# Shaping a nanobody interface against an acyl carrier protein

The nanobody studied here covers a largely helical surface of an acyl carrier protein (ACP) from *Micromonospora*, where hydrophobic side chains lie among acidic residues and serines.

Target sequence: MAEVVTRMAALLARVLEDPALAQEVTADTNLLLDLGIDSLHMITFLLAVEEEFDVEIDFESLDSIHLESVKAFCHFALDGDGR

Starting nanobody: QVQLVESGGALVQPGGSLRLSCAASGFTSSIIVYRWYRQAPGKEREWVAAIIVPFDRLTYEDSVKGRFTISRDDARNTVYLQMNSLKPEDTAVYYCAAADLDSGLGFLNPEAYSHWGQGTQVTVSS

Backbone model:
């Protein structure tokens, strides 16, 4: 989990063009409320996650509960890969 | 004013094909996603397919994968849904929805933040 969160933070820092996020993002960071991510940034981030982790994310099953923490997002994006 | 107009719905026999169109007009910013939904009588509206325009990313609901294809024509601001191998359970009103850059959260909450068409009826019956 900690290594995954570090990789997610790096992706968010790149997508949002805010290098400080690589150190500020934690497992508990709320992607919507804490980061203020909009639809274009969200889509860009989701695609970056797919490339980084070599997974396919179900974009249409994504809901606000999955964005309430980085931890919740990781479970949705990486554990939900029950292809 | 912003408008989405679906067309192409018809009565077809099982195993048949239809192509739906959704013509978009009046948008003042770039459309980032087009979606097709459908609603069968007595059921909730359900997502069918999407195209994420900046990345040309196509996604489909599992029951239509391999049978339906979403595509677009940017010159005409039109998205299509090619429906092959139609089944009676595909019978529904099909709706087009679009979110643009100004919609903010339209990717996550299409009901509240997308523009919607009026729908086109598809009936698959013997």
């Amino acid at each position: 989990m900690a290594e995954v969160v570090t990789r997610m933070a790096a992706l968010l820092a790149r997508v949002l063009e805010d290098p400080a996020l690589a150190q500020e993002v934690t497992a508990d960071t709320n992607l919507l409320l804490d980061l203020g991510i909009d639809s274009l940034h969200m889509i860009t981030f989701l695609l970056a996650v797919e490339e980084e982790f070599d997974v396919e994310i179900d974009f249409e099953s994504l809901d606000s509960i999955h964005l309430e923490s980085v931890k919740a997002f990781c479970h949705f994006a990486l554990d939900g890969d029950g292809r | 004013q912003v408008q989405l107009v679906e067309s192409g719905g018809a009565l077809v026999q099982p195993g048949g094909s239809l192509r739906l169109s959704c013509a978009a007009s009046g948008f003042t910013s770039s459309i980032i996603v087009y979606r097709w939904y459908r609603q069968a009588p007595g059921k909730e509206r359900e997502w069918v397919a999407a195209i994420i325009v900046p990345f040309d990313r196509l996604t489909y609901e599992d029951s239509v994968k391999g049978r339906f294809t979403i595509s677009r024509d940017d010159a005409r601001n039109t998205v299509y849904l090619q429906m092959n191998s139609l089944k009676p359970e595909d019978t529904a009103v099909y709706y087009c929805a679009a979110a643009d850059l100004d919609s903010g959260l339209g990717f996550l909450n299409p009901e509240a933040y997308s523009h919607w068409g009026q729908g086109t009826q598809v009936t698959v019956s013997s």

Nothing here has been measured: the structures and all effects on binding come from computation. Residues are numbered sequentially along each chain, not by an antibody scheme. Every change is made in the nanobody, and each design is compared with the parent sequence, the best so far, which stays in place unless a design improves on it.

## Design 1: L101K/G104I

In CDR3, Leu101 grazes target Leu40, and the Gly104 backbone hydrogen-bonds to target Ser39. Predicted affinity increases greatly, and this becomes the parent sequence. Ile104 packs against target Asp38, Ser39 and Met42, while the backbones of Lys101 and Asp100 bond to that serine. Nanobody Ile32 also gains contacts. Added packing and backbone pairing probably share the credit.

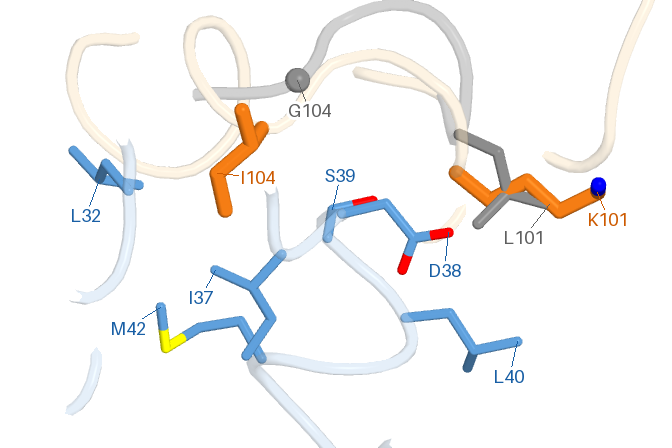
G104I and L101K near target Asp38, Ser39 and Met42, with the old binder overlaid on the new pose (old side chains gray, new orange, target blue). In every panel, a dashed line is a polar contact in that particular model; the description keeps to bonds found in a majority of the models.

## Design 2: R57Y/S103I

Arg57 in CDR2 forms a salt bridge with target Glu50, bonds to the backbone of target Ile57 and rests on target Phe59. Ser103 in CDR3 skims target Ser39. Predicted affinity decreases sharply. No reliable binding pose emerges, possibly because tyrosine cannot replace the charge pair.

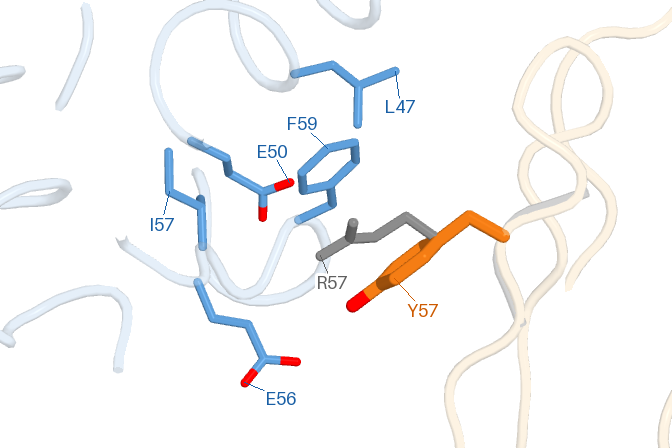
R57Y overlaid on the parent's pose, near target Glu50 and Phe59.

## Design 3: R35H/L108W

Arg35 in CDR1 pairs with target Glu60, and Leu108 in CDR3 lies against target Leu32, Leu62 and Leu67. A large decrease in predicted affinity follows, and the complex cannot be placed with confidence. Histidine may be a poor partner for the glutamate, or tryptophan too bulky for the leucine cluster.

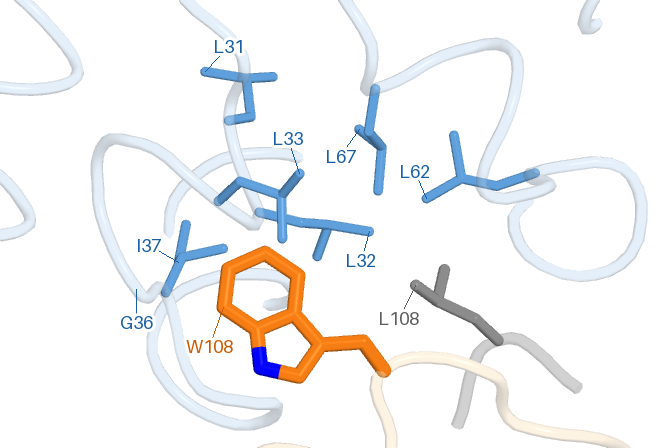
L108W overlaid on the parent's pose, near target Leu32, Leu62 and Leu67.

## Design 4: A99V/L108I

Ala99 in CDR3 has no lasting target contact, while Leu108 occupies the target's leucine cluster. Predicted affinity increases, and both changes are kept. Ile108 retains the leucines and adds target Ser64, Val99 brushes target Ser39, and Lys101 pairs with target Asp38, although Ile32 loses contacts. The β-branched side chains may seat the loop better.

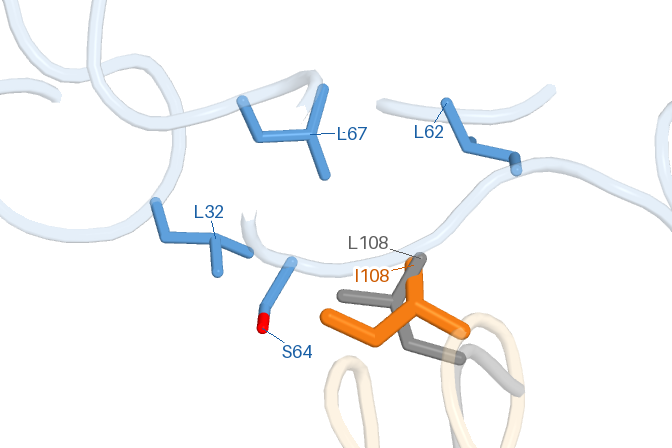
L108I among target Leu32, Leu62, Ser64 and Leu67.

## Design 5: R57Y/S103Y

Arg57 now touches target Leu47 as well as Glu50 and Phe59, and Ser103 remains at the edge of target Ser39. Predicted affinity decreases steeply. With no dependable pose to inspect, loss of the salt bridge is a plausible cause, shared with Design 2.

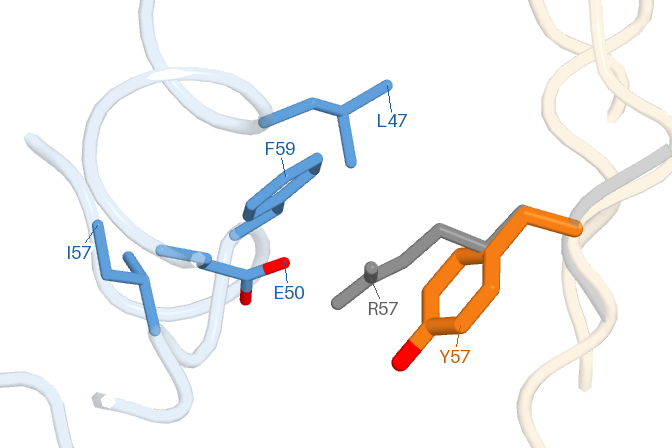
R57Y overlaid on the parent's pose, near target Leu47 and Glu50.

## Design 6: A50R/I104Y

Ala50 in CDR2 just reaches target Glu60, and Ile104 covers target Leu32, Asp38 and Met42. The result is a large decrease in predicted affinity. Arg50 gains a salt bridge to target Glu60, but Tyr104 shifts to target Ser39 and Arg57 leaves target Phe59. The new charge pair apparently cannot repay the disturbed packing.

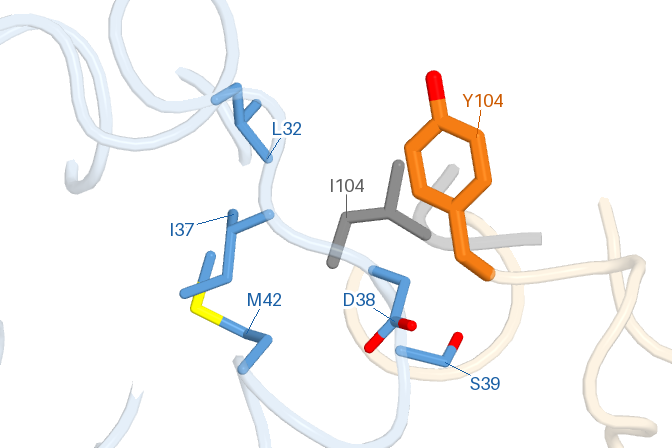
I104Y near target Leu32, Ser39 and Met42.

## Design 7: D100N/S103D

In CDR3, Asp100 bonds through its backbone to target Ser39, which Ser103 touches lightly. Predicted affinity increases, giving a new parent sequence. Both replacements keep those contacts, and Ile32 gains target Ser39 and Leu40. Yet target Asp38 loses its bridge to Lys101 and lies near the like-charged nanobody Asp102, so the contacts do not clearly explain the gain.

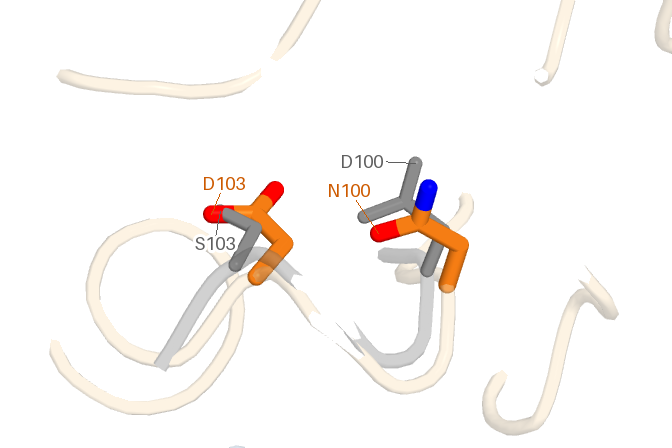
D100N and S103D, with no target residue close enough to draw.

## Design 8: I52L/F55S

In CDR2, Ile52 meets target Ile43 and Phe59, and Phe55 spans target Ile43, Thr44 and Leu47. Predicted affinity decreases. Leu52 keeps only Phe59, Ser55 hardly reaches Leu47, and neighboring Arg57 loses its packing. Thinner hydrophobic cover is the likely cost.

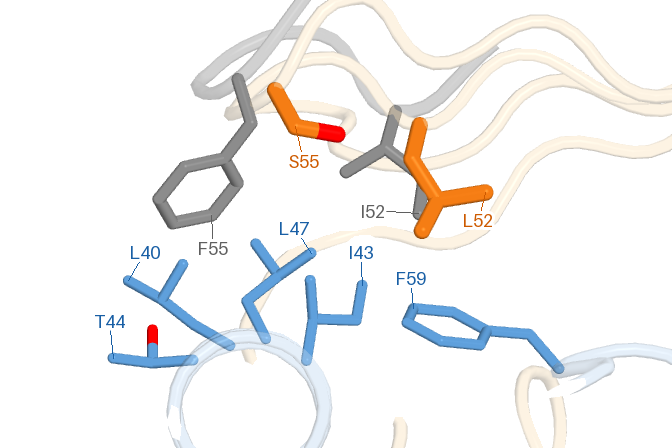
F55S and I52L near target Ile43, Leu47 and Phe59.

## Design 9: V99N/K101E

Val99 brushes target Ser39, and Lys101 holds it through backbone hydrogen bonds. Here predicted affinity decreases. Asn99 makes no steady contact, while Glu101 keeps the bonds and extends them to target Leu40. Negative charge may be unwelcome near target Asp38, or asparagine may support the loop less well.

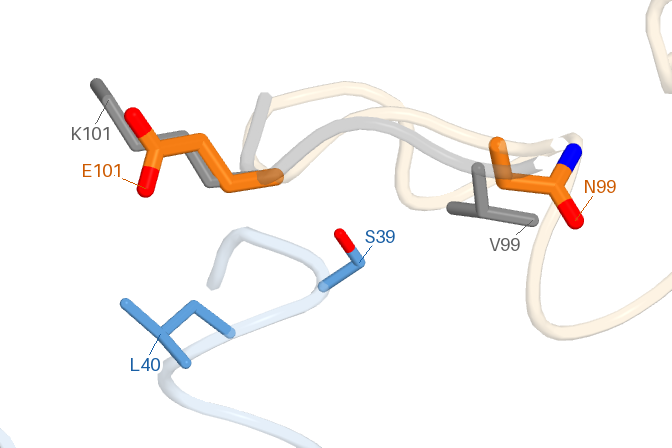
K101E and V99N near target Ser39 and Leu40.

## Design 10: R57Q/V99Q

Arg57 engages target Leu47, Glu50, Ile57 and Phe59, whereas Val99 only grazes target Ser39. Predicted affinity decreases greatly, leaving no trustworthy pose. Glutamine can hydrogen-bond but has no charge to offer Glu50, which may account for the loss.

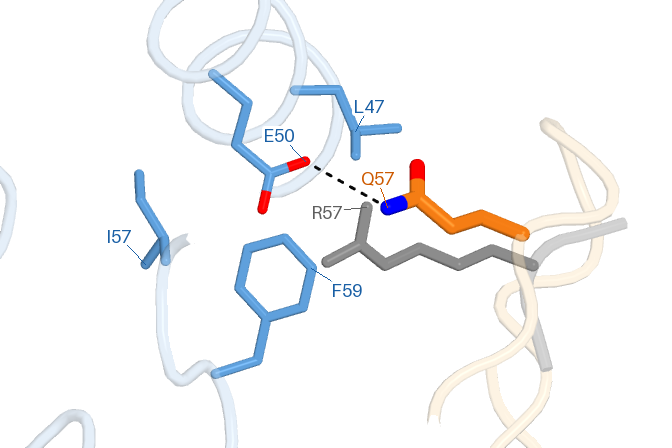
R57Q near target Leu47, Glu50 and Phe59.

## Design 11: F55V/I104L

Phe55 lies across target Ile43, Thr44 and Leu47, and Ile104 across target Leu32, Asp38 and Met42. Predicted affinity is essentially unchanged, so the parent sequence stays. Val55 keeps only Leu47, while Leu104 adds target Ile37. A loss at one site may offset a gain at the other.

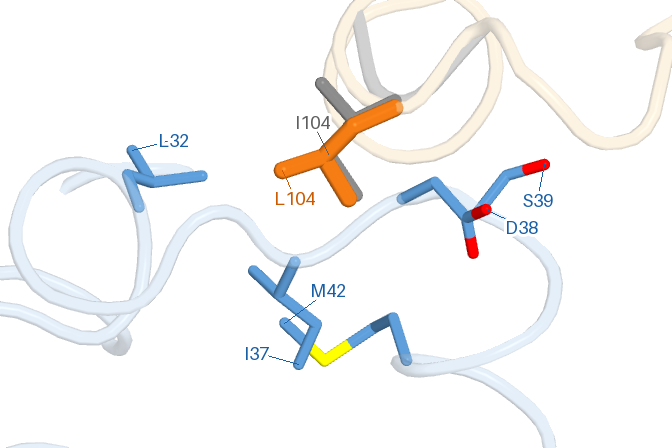
I104L near target Leu32, Ile37 and Met42.

## Design 12: R57P/K101R

Arg57 supplies the bridge to target Glu50, and Lys101 the backbone pairing with target Ser39. There is a steep decrease in predicted affinity, and the pose is uncertain. Proline is the likelier cause, since it removes the charge and constrains the backbone, whereas arginine resembles lysine.

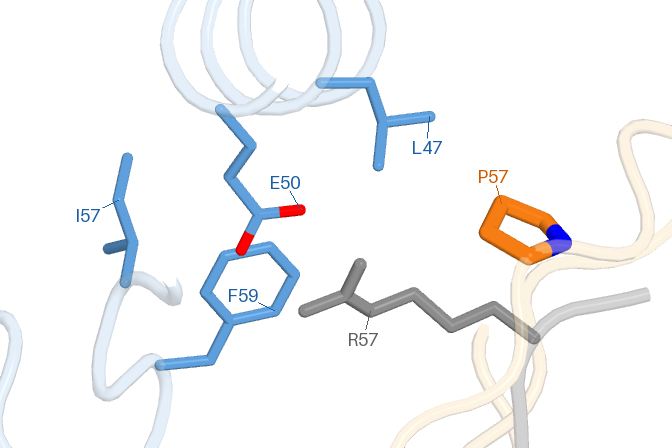
R57P near target Glu50, Ile57 and Phe59.

## Design 13: I32Q/D103Y

Ile32 in CDR1 sits against target Ser39, Leu40 and Ile43, and Asp103 skims that serine. Predicted affinity decreases sharply. No convincing complex is modelled. Glutamine may suit the nonpolar contacts poorly, or tyrosine may crowd CDR3.

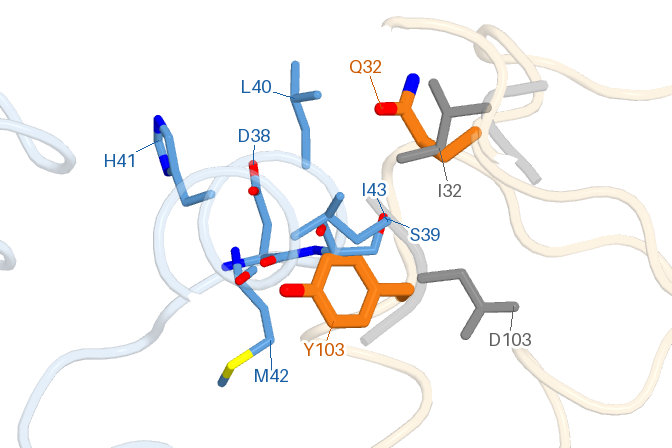
D103Y and I32Q overlaid on the parent's pose, near target Ser39, Leu40 and Ile43.

## Design 14: D103T/I104F

Asp103 lies at the fringe of target Ser39, and Ile104 packs against target Leu32, Asp38 and Met42. The pair decreases predicted affinity greatly. Both new residues bond to Ser39 through their backbones, but Asn100 and Lys101 release it, and Phe104 loses Leu32 and Met42. The loop seems to rearrange unfavorably, perhaps to fit the ring.

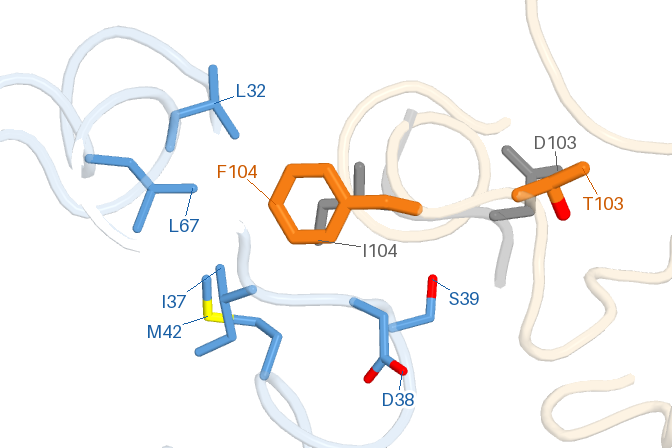
I104F and D103T near target Ile37, Asp38 and Ser39.

## Design 15: I52V/N100S

Ile52 contacts target Ile43 and Phe59, and the Asn100 backbone bonds to target Ser39. Predicted affinity holds about level, and the parent sequence is retained. These contacts all survive, presumably because valine preserves the branched shape and a backbone bond needs no particular side chain.

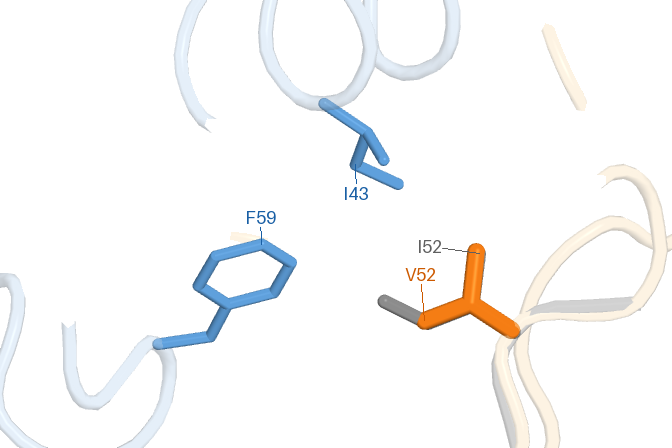
I52V beside target Ile43 and Phe59.

## Design 16: F107Q/I108L

Phe107 in CDR3 nestles among target Met42, Ile43, Leu46 and Phe59, and Ile108 meets target Leu32, Ser64 and Leu67. Predicted affinity decreases by a wide margin, with no reliable pose. Since earlier parent sequences accommodate Leu108, suspicion falls mainly on losing the aromatic ring.

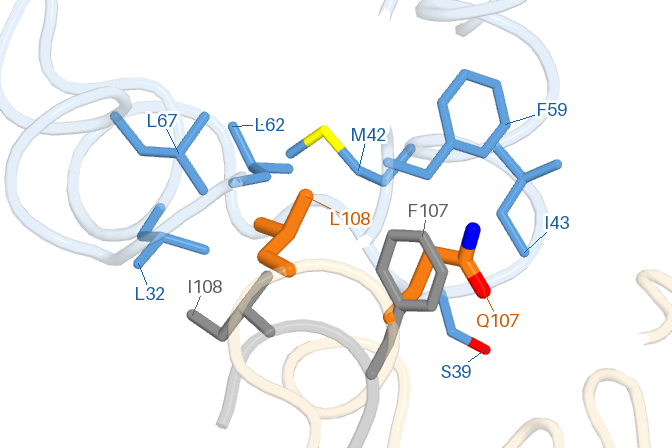
I108L and F107Q overlaid on the parent's pose, near target Met42, Phe59 and Leu67.

## Design 17: I52W/I104M

Ile52 rests on target Ile43 and Phe59, and Ile104 on target Leu32, Asp38 and Met42. A large decrease in predicted affinity results. Both replacements keep and extend their contacts, but Phe55, Arg57 and Phe107 lose target Thr44, Leu47 and Leu46, respectively. Tryptophan may wedge its neighbors away from the helix.

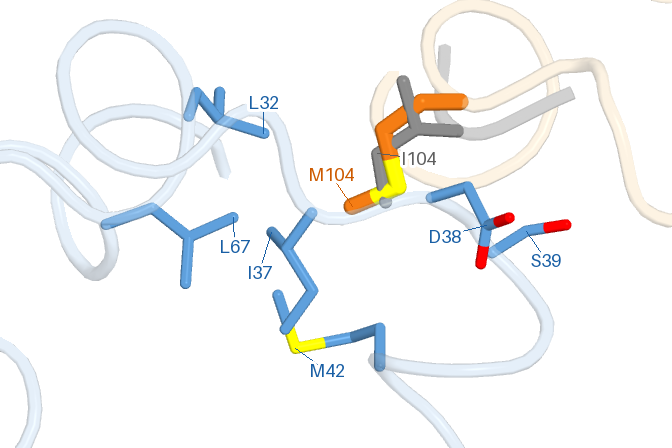
I104M near target Leu32, Asp38 and Met42.

## Design 18: F55I/I104L

Phe55 covers target Ile43, Thr44 and Leu47, while Ile104 covers target Leu32, Asp38 and Met42. Predicted affinity decreases. Leu104 again adds target Ile37, but Ile55 contacts target Ile43 and Phe59 and leaves Leu47. Design 11 differs only in having Val55, which keeps Leu47, suggesting that this contact matters.

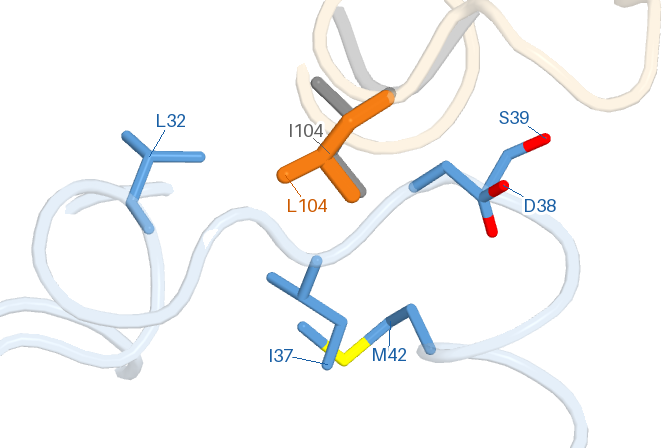
I104L near target Ile37, Asp38 and Met42.

## Design 19: R57K/I108F

Arg57 reaches target Leu47, Glu50, Ile57 and Phe59, and Ile108 touches target Leu32, Ser64 and Leu67. Predicted affinity decreases greatly. Lys57 keeps the salt bridge but loses target Phe59 and the bond to target Ile57. Phe108 reaches target Met42, which Phe107 gives up. Charge alone may be insufficient at position 57, or the adjacent rings may compete.

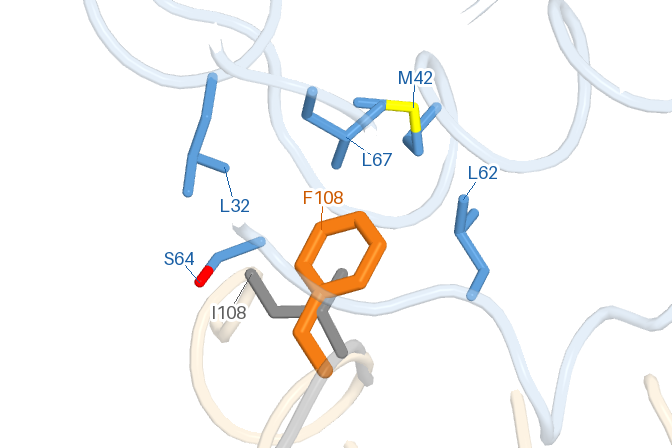
I108F near target Leu32, Met42 and Leu67.

## What the target asks of a binder

Design 7 is the best overall, carrying A99V/D100N/L101K/S103D/G104I/L108I, with predicted affinity far above that of the start.

Final nanobody: QVQLVESGGALVQPGGSLRLSCAASGFTSSIIVYRWYRQAPGKEREWVAAIIVPFDRLTYEDSVKGRFTISRDDARNTVYLQMNSLKPEDTAVYYCAAVNKDDILGFINPEAYSHWGQGTQVTVSS

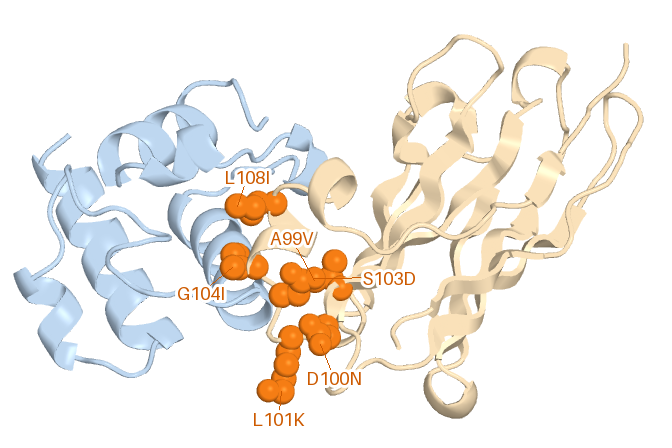
The final complex, with the target pale blue, the binder pale orange and side chains that differ from the start as orange spheres.

The predictions favor hydrophobic packing flanked by positive charge, although paired changes leave most individual contributions uncertain. Nanobody Phe107, Ile32, Ile52 and Phe55 surround target Ile43, while Arg57 and Arg35 meet target Glu50 and Glu60. Medium-sized aliphatic side chains at nanobody positions 104 and 108 suit the surface around target Leu32, and the backbone at positions 100 and 101 holds target Ser39.

Valine at 52 or 55, serine at 100 and leucine at 104 appear tolerable in some pairings. The predictions disfavor replacing either of those arginines, putting polar residues at 32, 55, 99 or 107, and introducing aromatic bulk at 52, 103, 104 or 108.